Mutating a minibinder against the tail terminator

The target is the tail terminator: MSDVINVQAAVIGQLLDLLAAVPVFGDTVREDWVAGVLDAEDSDEPERLIILQEGDTVERDRSPGSVVEEWTVNIVPMARGRDAAQALREARLAIKRVLKGHKAGLTVPGLVRVDFPASAVRLPEPGRRWAYRAIPLQVSYSQQL

The starting binder is: DREAQFEARLEELQAGIRENADDADLLYHFFNLYFSALNLYARYAREQGETELARELLAEAARAFDRGVERYLELKRAAR

Predicted starting complex, target first:
């Protein structure tokens, strides 16, 4: 039991490592809330970054020694300043290229499936300095208990 | 019944949104979970061939993410 892999922790760790390769945006990749970045002073944040924001976990199946779960990790490139929309279009492609491998390039034992569903976009507007794209990554895995 | 499980989860998260309407952090948390649950249900619906339902769930998911951000910032500004 002491050597059971925490699939969620391992996935987050691998995503942080993989996403560091995204040009410019990968210089800052961290877990956080998107709203927290928007609420921060500009001097506290770079103009380009990637936020990982966990979503919901749903248990799909259970047996005595394991569960099958479905989980969302939101990959959120964020940009402010000039050309933010163009930078985010480039970041979106770069993220998909970095994660192009089988199961998004994740190698955690227990992974069953990894998908990119549709994404949400928030463009710059008057009164808002930040734009972002919320790119949900949906992960299905077996978690040993 | 997986459809019933998804719908029960959505109702639970909507209740969390209603019950925590004045707590910026919890409200944002519940909107984030709701967004994610809608996306998961949309994937299931698409796999079952229910394309119209999947589109509706994704549209609601996009609105939920935006509302979570907007409500958080409104509550933070009001508290200042």
């Amino acid at each position: 039991m002491s050597d059971v892999i925490n699939v969620q922790a391992a996935v987050i760790g691998q995503l942080l490592d993989l996403l560091a390769a995204v040009p410019v945006f990968g210089d800052t990749v961290r877990e956080d809330w998107v709203a927290g970045v928007l609420d921060a002073e500009d001097s506290d944040e770079p103009e380009r970054l990637i936020i990982l924001q966990e979503g919901d976990t749903v248990e799909r199946d259970r047996s005595p020694g394991s569960v099958v779960e479905e989980w969302t990790v939101n990959i959120v490139p964020m940009a402010r300043g000039r050309d933010a929309a163009q930078a985010l279009r480039e970041a979106r492609l770069a993220i998909k290229r970095v994660l192009k491998g089988h199961k998004a390039g994740l190698t955690v034992p227990g992974l069953v499936r990894v998908d990119f569903p549709a994404s949400a976009v928030r463009l710059p507007e008057p009164g808002r300095r930040w734009a972002y794209r919320a790119i949900p990554l949906q992960v299905s895995y077996s978690q040993q208990l | 019944d997986r459809e019933a499980q998804f719908e029960a989860r959505l109702e639970e998260l909507q209740a969390g949104i209603r019950e925590n309407a004045d707590d910026a952090d919890l409200l944002y948390h519940f909107f984030n979970l709701y967004f994610s649950a809608l996306n998961l249900y949309a994937r299931y619906a698409r796999e079952q061939g229910e394309t119209e339902l999947a589109r509706e769930l994704l549209a609601e998911a996009a609105r939920a993410f935006d509302r979570g951000v907007e409500r958080y910032l409104e509550l933070k500004r009001a508290a200042r």

All structures and effects described here come from a computational model, so treat them as plausible predictions that have not been checked by experiment.

With D66E, the binder's predicted association with the target improves. On binder helix 3, D66 forms a salt bridge with target R122, whereas the longer glutamate only grazes target L123 and R128. Binder R46 also comes to rest against target A118. These contacts don't readily explain the gain, but D66E becomes the parent, the design on which new mutations are made.

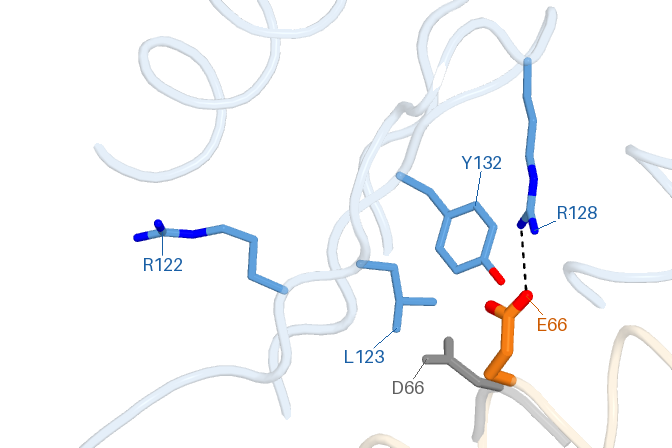
D66E, with the old side chain in gray, the new one in orange, and target R122, L123, R128 and Y132 in blue. Only one of the repeated predictions is pictured each time, with dashes for its possible hydrogen bonds; some don't hold up in repeat predictions, and the text doesn't count them.

For N39F+L73R, predicted binding is far weaker than the parent's. On binder helix 2, F39 still touches target P136, but the backbone hydrogen bond with target Q138 is gone. On helix 3, R73 keeps the leucine's contact with target L38 and loses the one with D39. Either mutation could be responsible, and neither is kept.

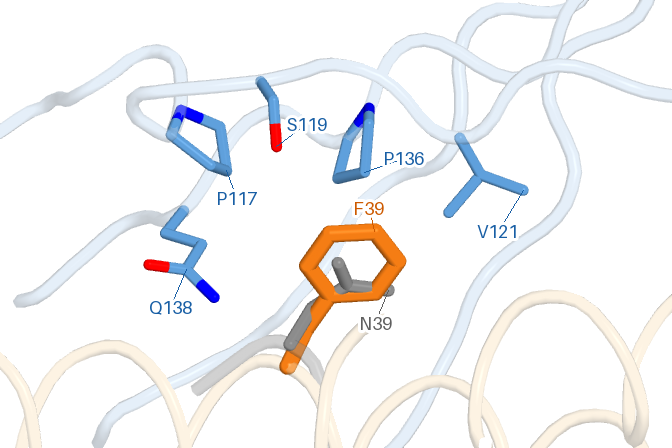
N39F among target P117, S119, V121, P136 and Q138.

Carrying E47F, the binder is predicted to underperform the parent. Its E47, on helix 2, pairs with target R113, which the phenylalanine hardly reaches. Losing that salt bridge is the likely cost, though some contacts elsewhere go too.

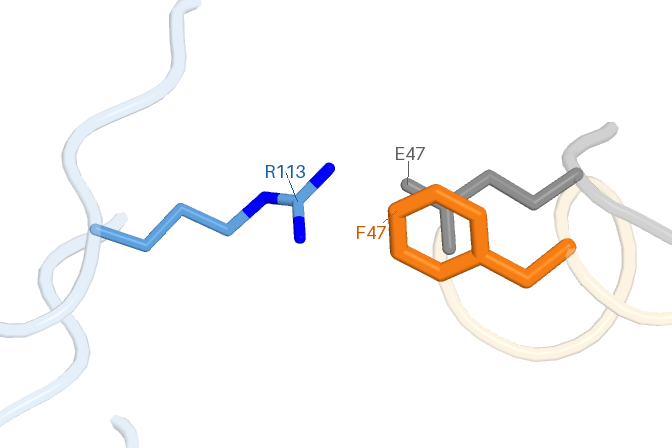
E47F beside target R113.

The L33N+L73K variant, set against the parent, is modelled as a much weaker binder. On helix 2, L33 lies across target G55 and D56, while asparagine meets only D56. Binder K73 gives up the leucine's packing against target L38 and D39 and sits near the positive target R128. Reduced packing and charge repulsion may both contribute.

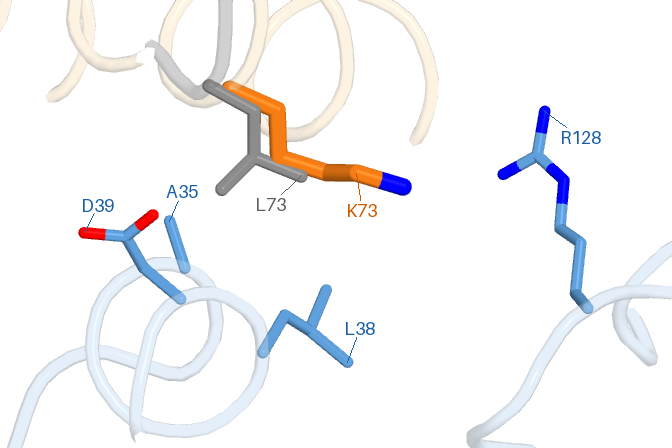
L73K with target A35, L38, D39 and R128.

The mutation is F65M, and the predicted effect is a far looser hold on the target. From helix 3, F65 nestles among target V34, L123, Y132 and A134, and methionine retains only V34. A slim, flexible chain apparently cannot cover this hydrophobic patch as the ring does.

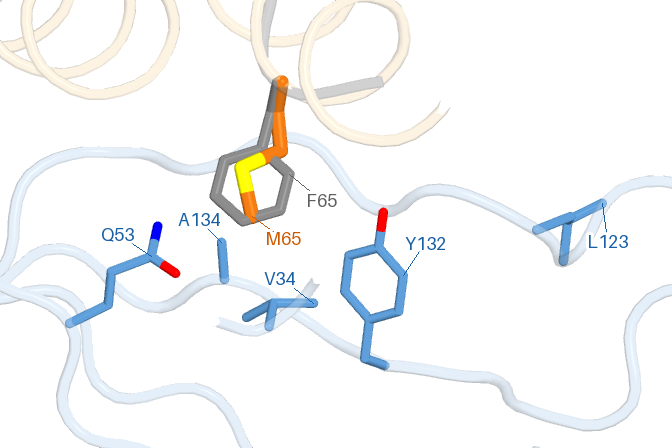
F65M with target V34, Q53, L123, Y132 and A134.

With F35Q+E47D, association seems to improve in the model. Binder F35, on helix 2, contacts target N74, V121, A134 and P136, while glutamine just brushes N74. Binder D47 preserves the salt bridge to target R113. Along the same helix, S36 gains a hydrogen bond to the backbone of target D56, and L40 and R43 gain packing against target W71 and R113, respectively. Perhaps shedding the ring lets the helix settle better, although the mutations aren't separated here. Both join the parent.

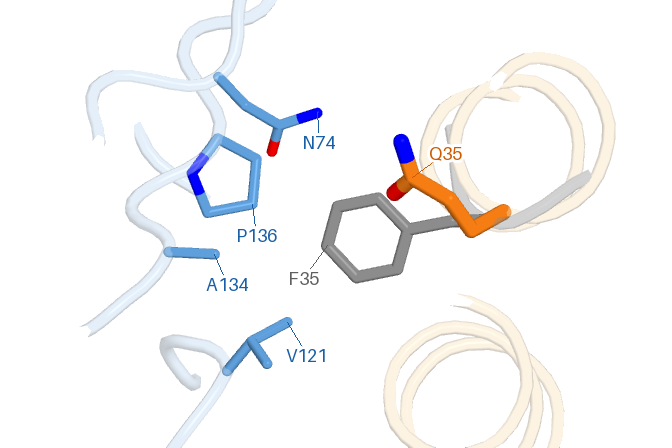
F35Q facing target N74, V121, A134 and P136.

For Y28E+L33V, computed binding is much weaker than that of the parent. On binder helix 2, Y28 lies against target W33, A35 and Q53, hydrogen bonding to Q53 and the A35 backbone. Glutamate keeps only the W33 contact, and the shorter binder V33 no longer reaches target G55. Stripping the tyrosine's network looks costly, but the valine may share the blame.

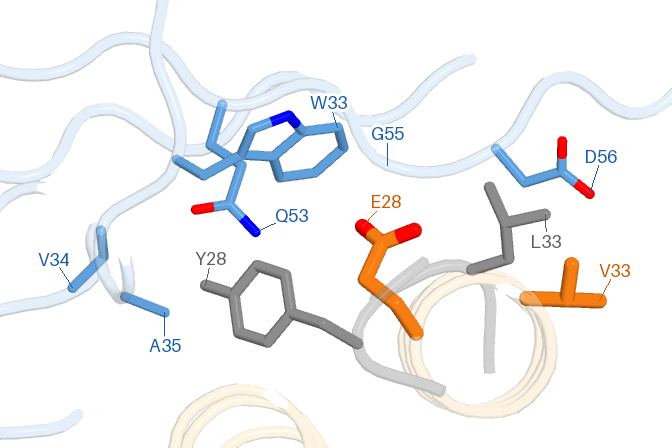
Y28E+L33V with target W33, V34, A35, Q53, G55 and D56.

Given F30Y+Q35F, the binder is expected to fall short of the parent. Binder position 30 makes no lasting target contact with either ring. The restored F35 touches target N74, V121 and P136 again, but binder S36 loses its bond to the target D56 backbone. That fits the idea that bulk at 35 disturbs the seating of helix 2, though F30Y could matter as well.

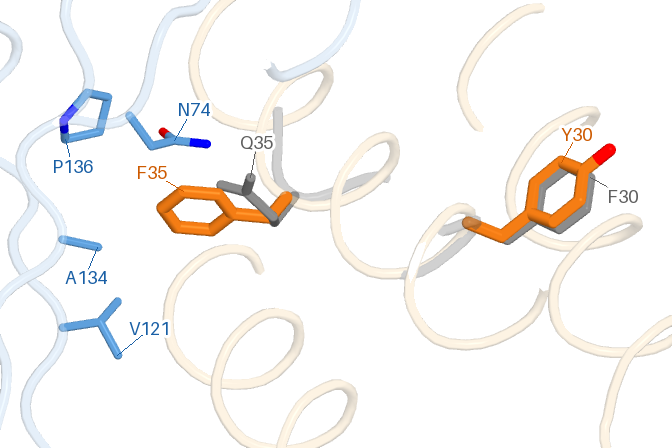
F30Y+Q35F with target N74, V121, A134 and P136.

The F6L+R46K variant is predicted to bind about as well as the parent. F6 on binder helix 1 only skims target E70, as R46 on helix 2 does target P117, and neither replacement makes a steady contact. There was probably little to lose, and the parent stays as it is.

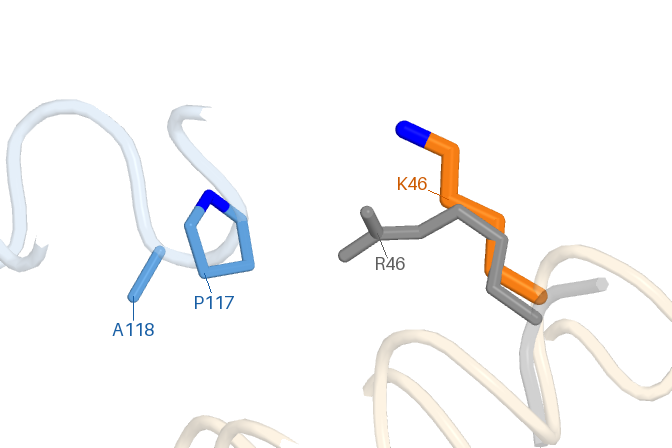
R46K near target P117 and A118.

Make V69F+R80K, and the modelled hold becomes far looser. On helix 3, V69 lightly touches target V34, A35, L38 and Y132, and phenylalanine presses more fully against all but A35. However, binder F65 loses target V34, which suggests crowding. At the binder's C-terminus, K80 also fails to keep the arginine's salt bridge with target D39, so either mutation could explain the drop.

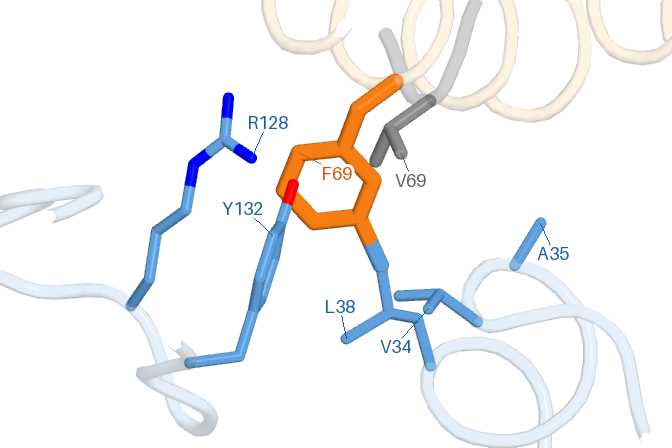
V69F among target V34, A35, L38, R128 and Y132.

With R2Y+F6L, predicted association improves. On helix 1, R2 forms a salt bridge with target E70 but also lies against the like-charged target R60. Tyrosine packs against target V58, R60 and E70 without that repulsion, and binder L6 now reaches V58 too. Since F6L brought no gain alongside R46K, the benefit probably comes from the tyrosine or from the pair together. Both are carried forward.

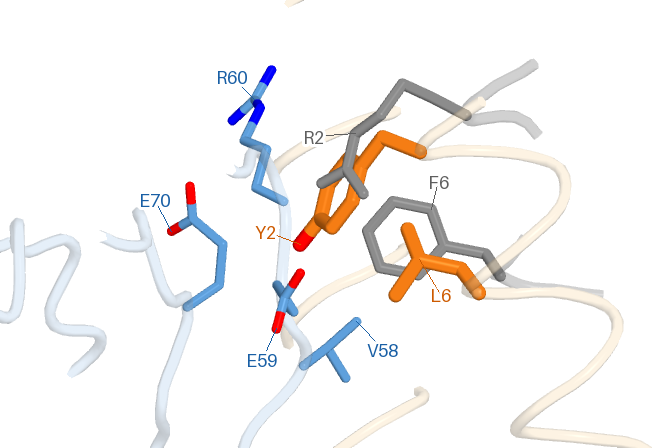
R2Y+F6L with target V58, E59, R60 and E70.

For D25Y+E66W, binding is predicted to be weaker than the parent's. Binder D25, on helix 2, rests on target W33, and binder E66 on target L123. Neither aromatic replacement finds a stable partner, and binder K76 loses touch with target D39. The extra bulk seems to buy no packing here.

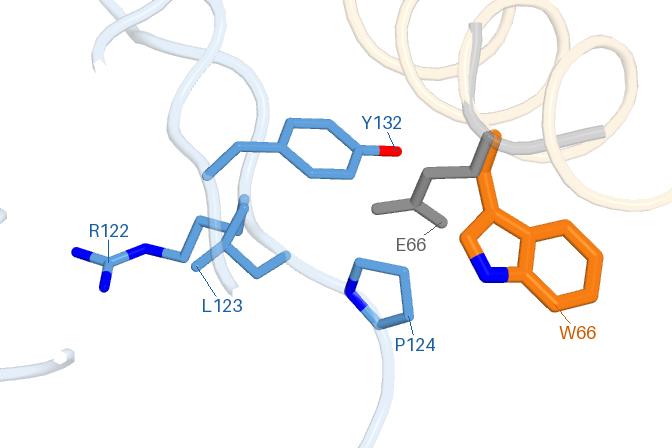
E66W with target R122, L123, P124 and Y132.

With L73R alone, the binder underperforms the parent in the model. Arginine still touches target L38, but it loses the leucine's contact with target D39 and approaches target R128. The acidic D39 might look like an invitation for a positive charge, yet neither arginine nor lysine forms a salt bridge with it, and both plausibly suffer repulsion from R128.

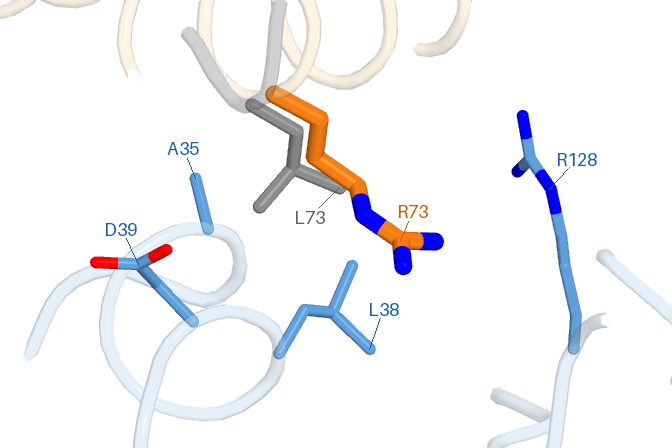
L73R beside target A35, L38, D39 and R128.

The Y2R+D47S variant, compared with the parent, is a much weaker binder by prediction. Binder R2 regains its salt bridge with target E70 but is back beside target R60, and binder positions 2 and 6 both lose target V58. Serine at 47 abandons the salt bridge with target R113. The large drop may reflect both losses.

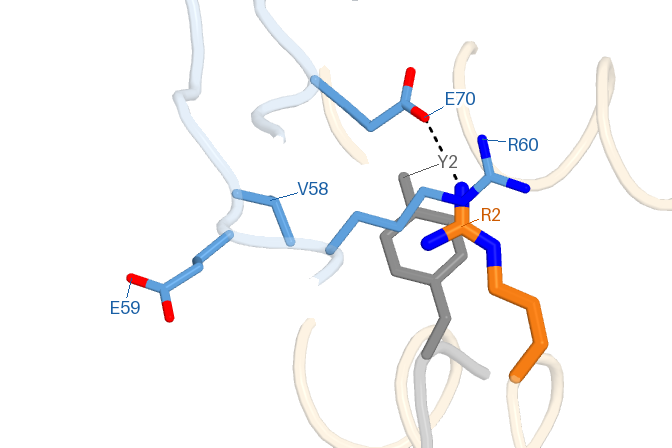
Y2R with target V58, E59, R60 and E70.

The mutations are Y28W+F65Y, and the expected hold is looser. Binder W28 covers much the same surface as the tyrosine but lacks its hydrogen bonds to target Q53 and the backbone of V34 and A35. Binder Y65 keeps target Y132 and A134 while trading V34 for V121. Binder N32 and S36 also lose hydrogen bonds to target Q53 and T72, respectively. Staying aromatic appears insufficient at one or both positions.

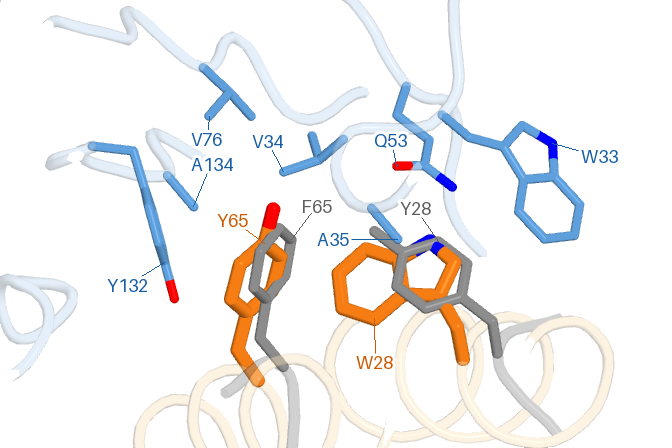
Y28W+F65Y with target W33, V34, A35, Q53, Y132 and A134.

With D47E, predicted association holds about level. Both acids pair with target R113, and glutamate also reaches target R60, while binder L40 and R43 lose some packing. The parent keeps D47. The tie suggests that F35Q drove the earlier gain from F35Q+E47D, although the parent has changed since then.

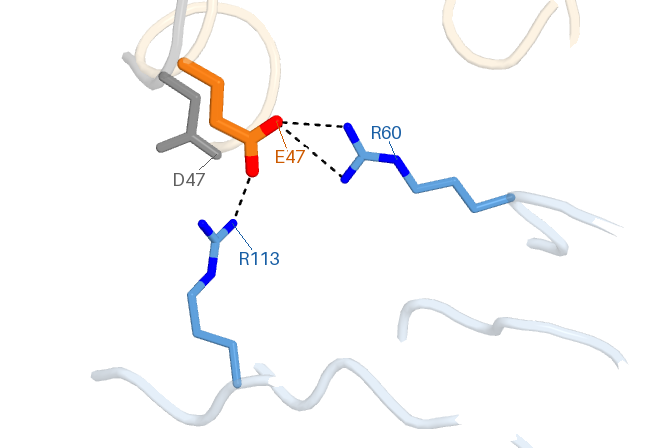
D47E with target R60 and R113.

The best design overall is R2Y+F6L+F35Q+E47D+D66E, which has a confidently modelled interface and is predicted to bind far better than the starting binder. Its sequence is: DYEAQLEARLEELQAGIRENADDADLLYHFFNLYQSALNLYARYARDQGETELARELLAEAARAFERGVERYLELKRAAR

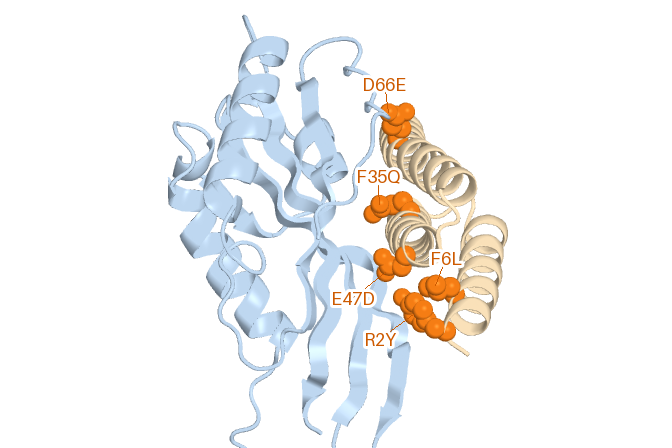
The final complex, with the target in pale blue, the binder in pale orange, and side chains that differ from the start as orange spheres.

For this target, the predictions favor a binder whose helix 2 lies closely along the target's strands. Binder Y28 supplies both a ring and hydrogen bonds around target W33, A35 and Q53, with L33 covering target G55 and D56. Binder N32, S36, L40 and R43 add hydrogen bonds, packing and salt bridges, though none was mutated. Positions 35 and 39 seem better served by glutamine and asparagine than by phenylalanine, judging from paired mutations, and position 47 wants an acid of either length for target R113.

On either side of that helix, the model prefers Y2 with L6 over target V58, phenylalanine at 65 against target V34, Y132 and A134, glutamate over aspartate at 66, and leucine at 73 against target L38. It probably also favors keeping R80 for target D39. The predictions argue against positive charge near target R60 or R128 and against giving up the hydrogen bonds of binder Y28. They also discourage adding bulk simply to gain contact, since variants with new or larger rings at binder positions 25, 28, 66 and 69 all fare worse, albeit always with a second mutation present.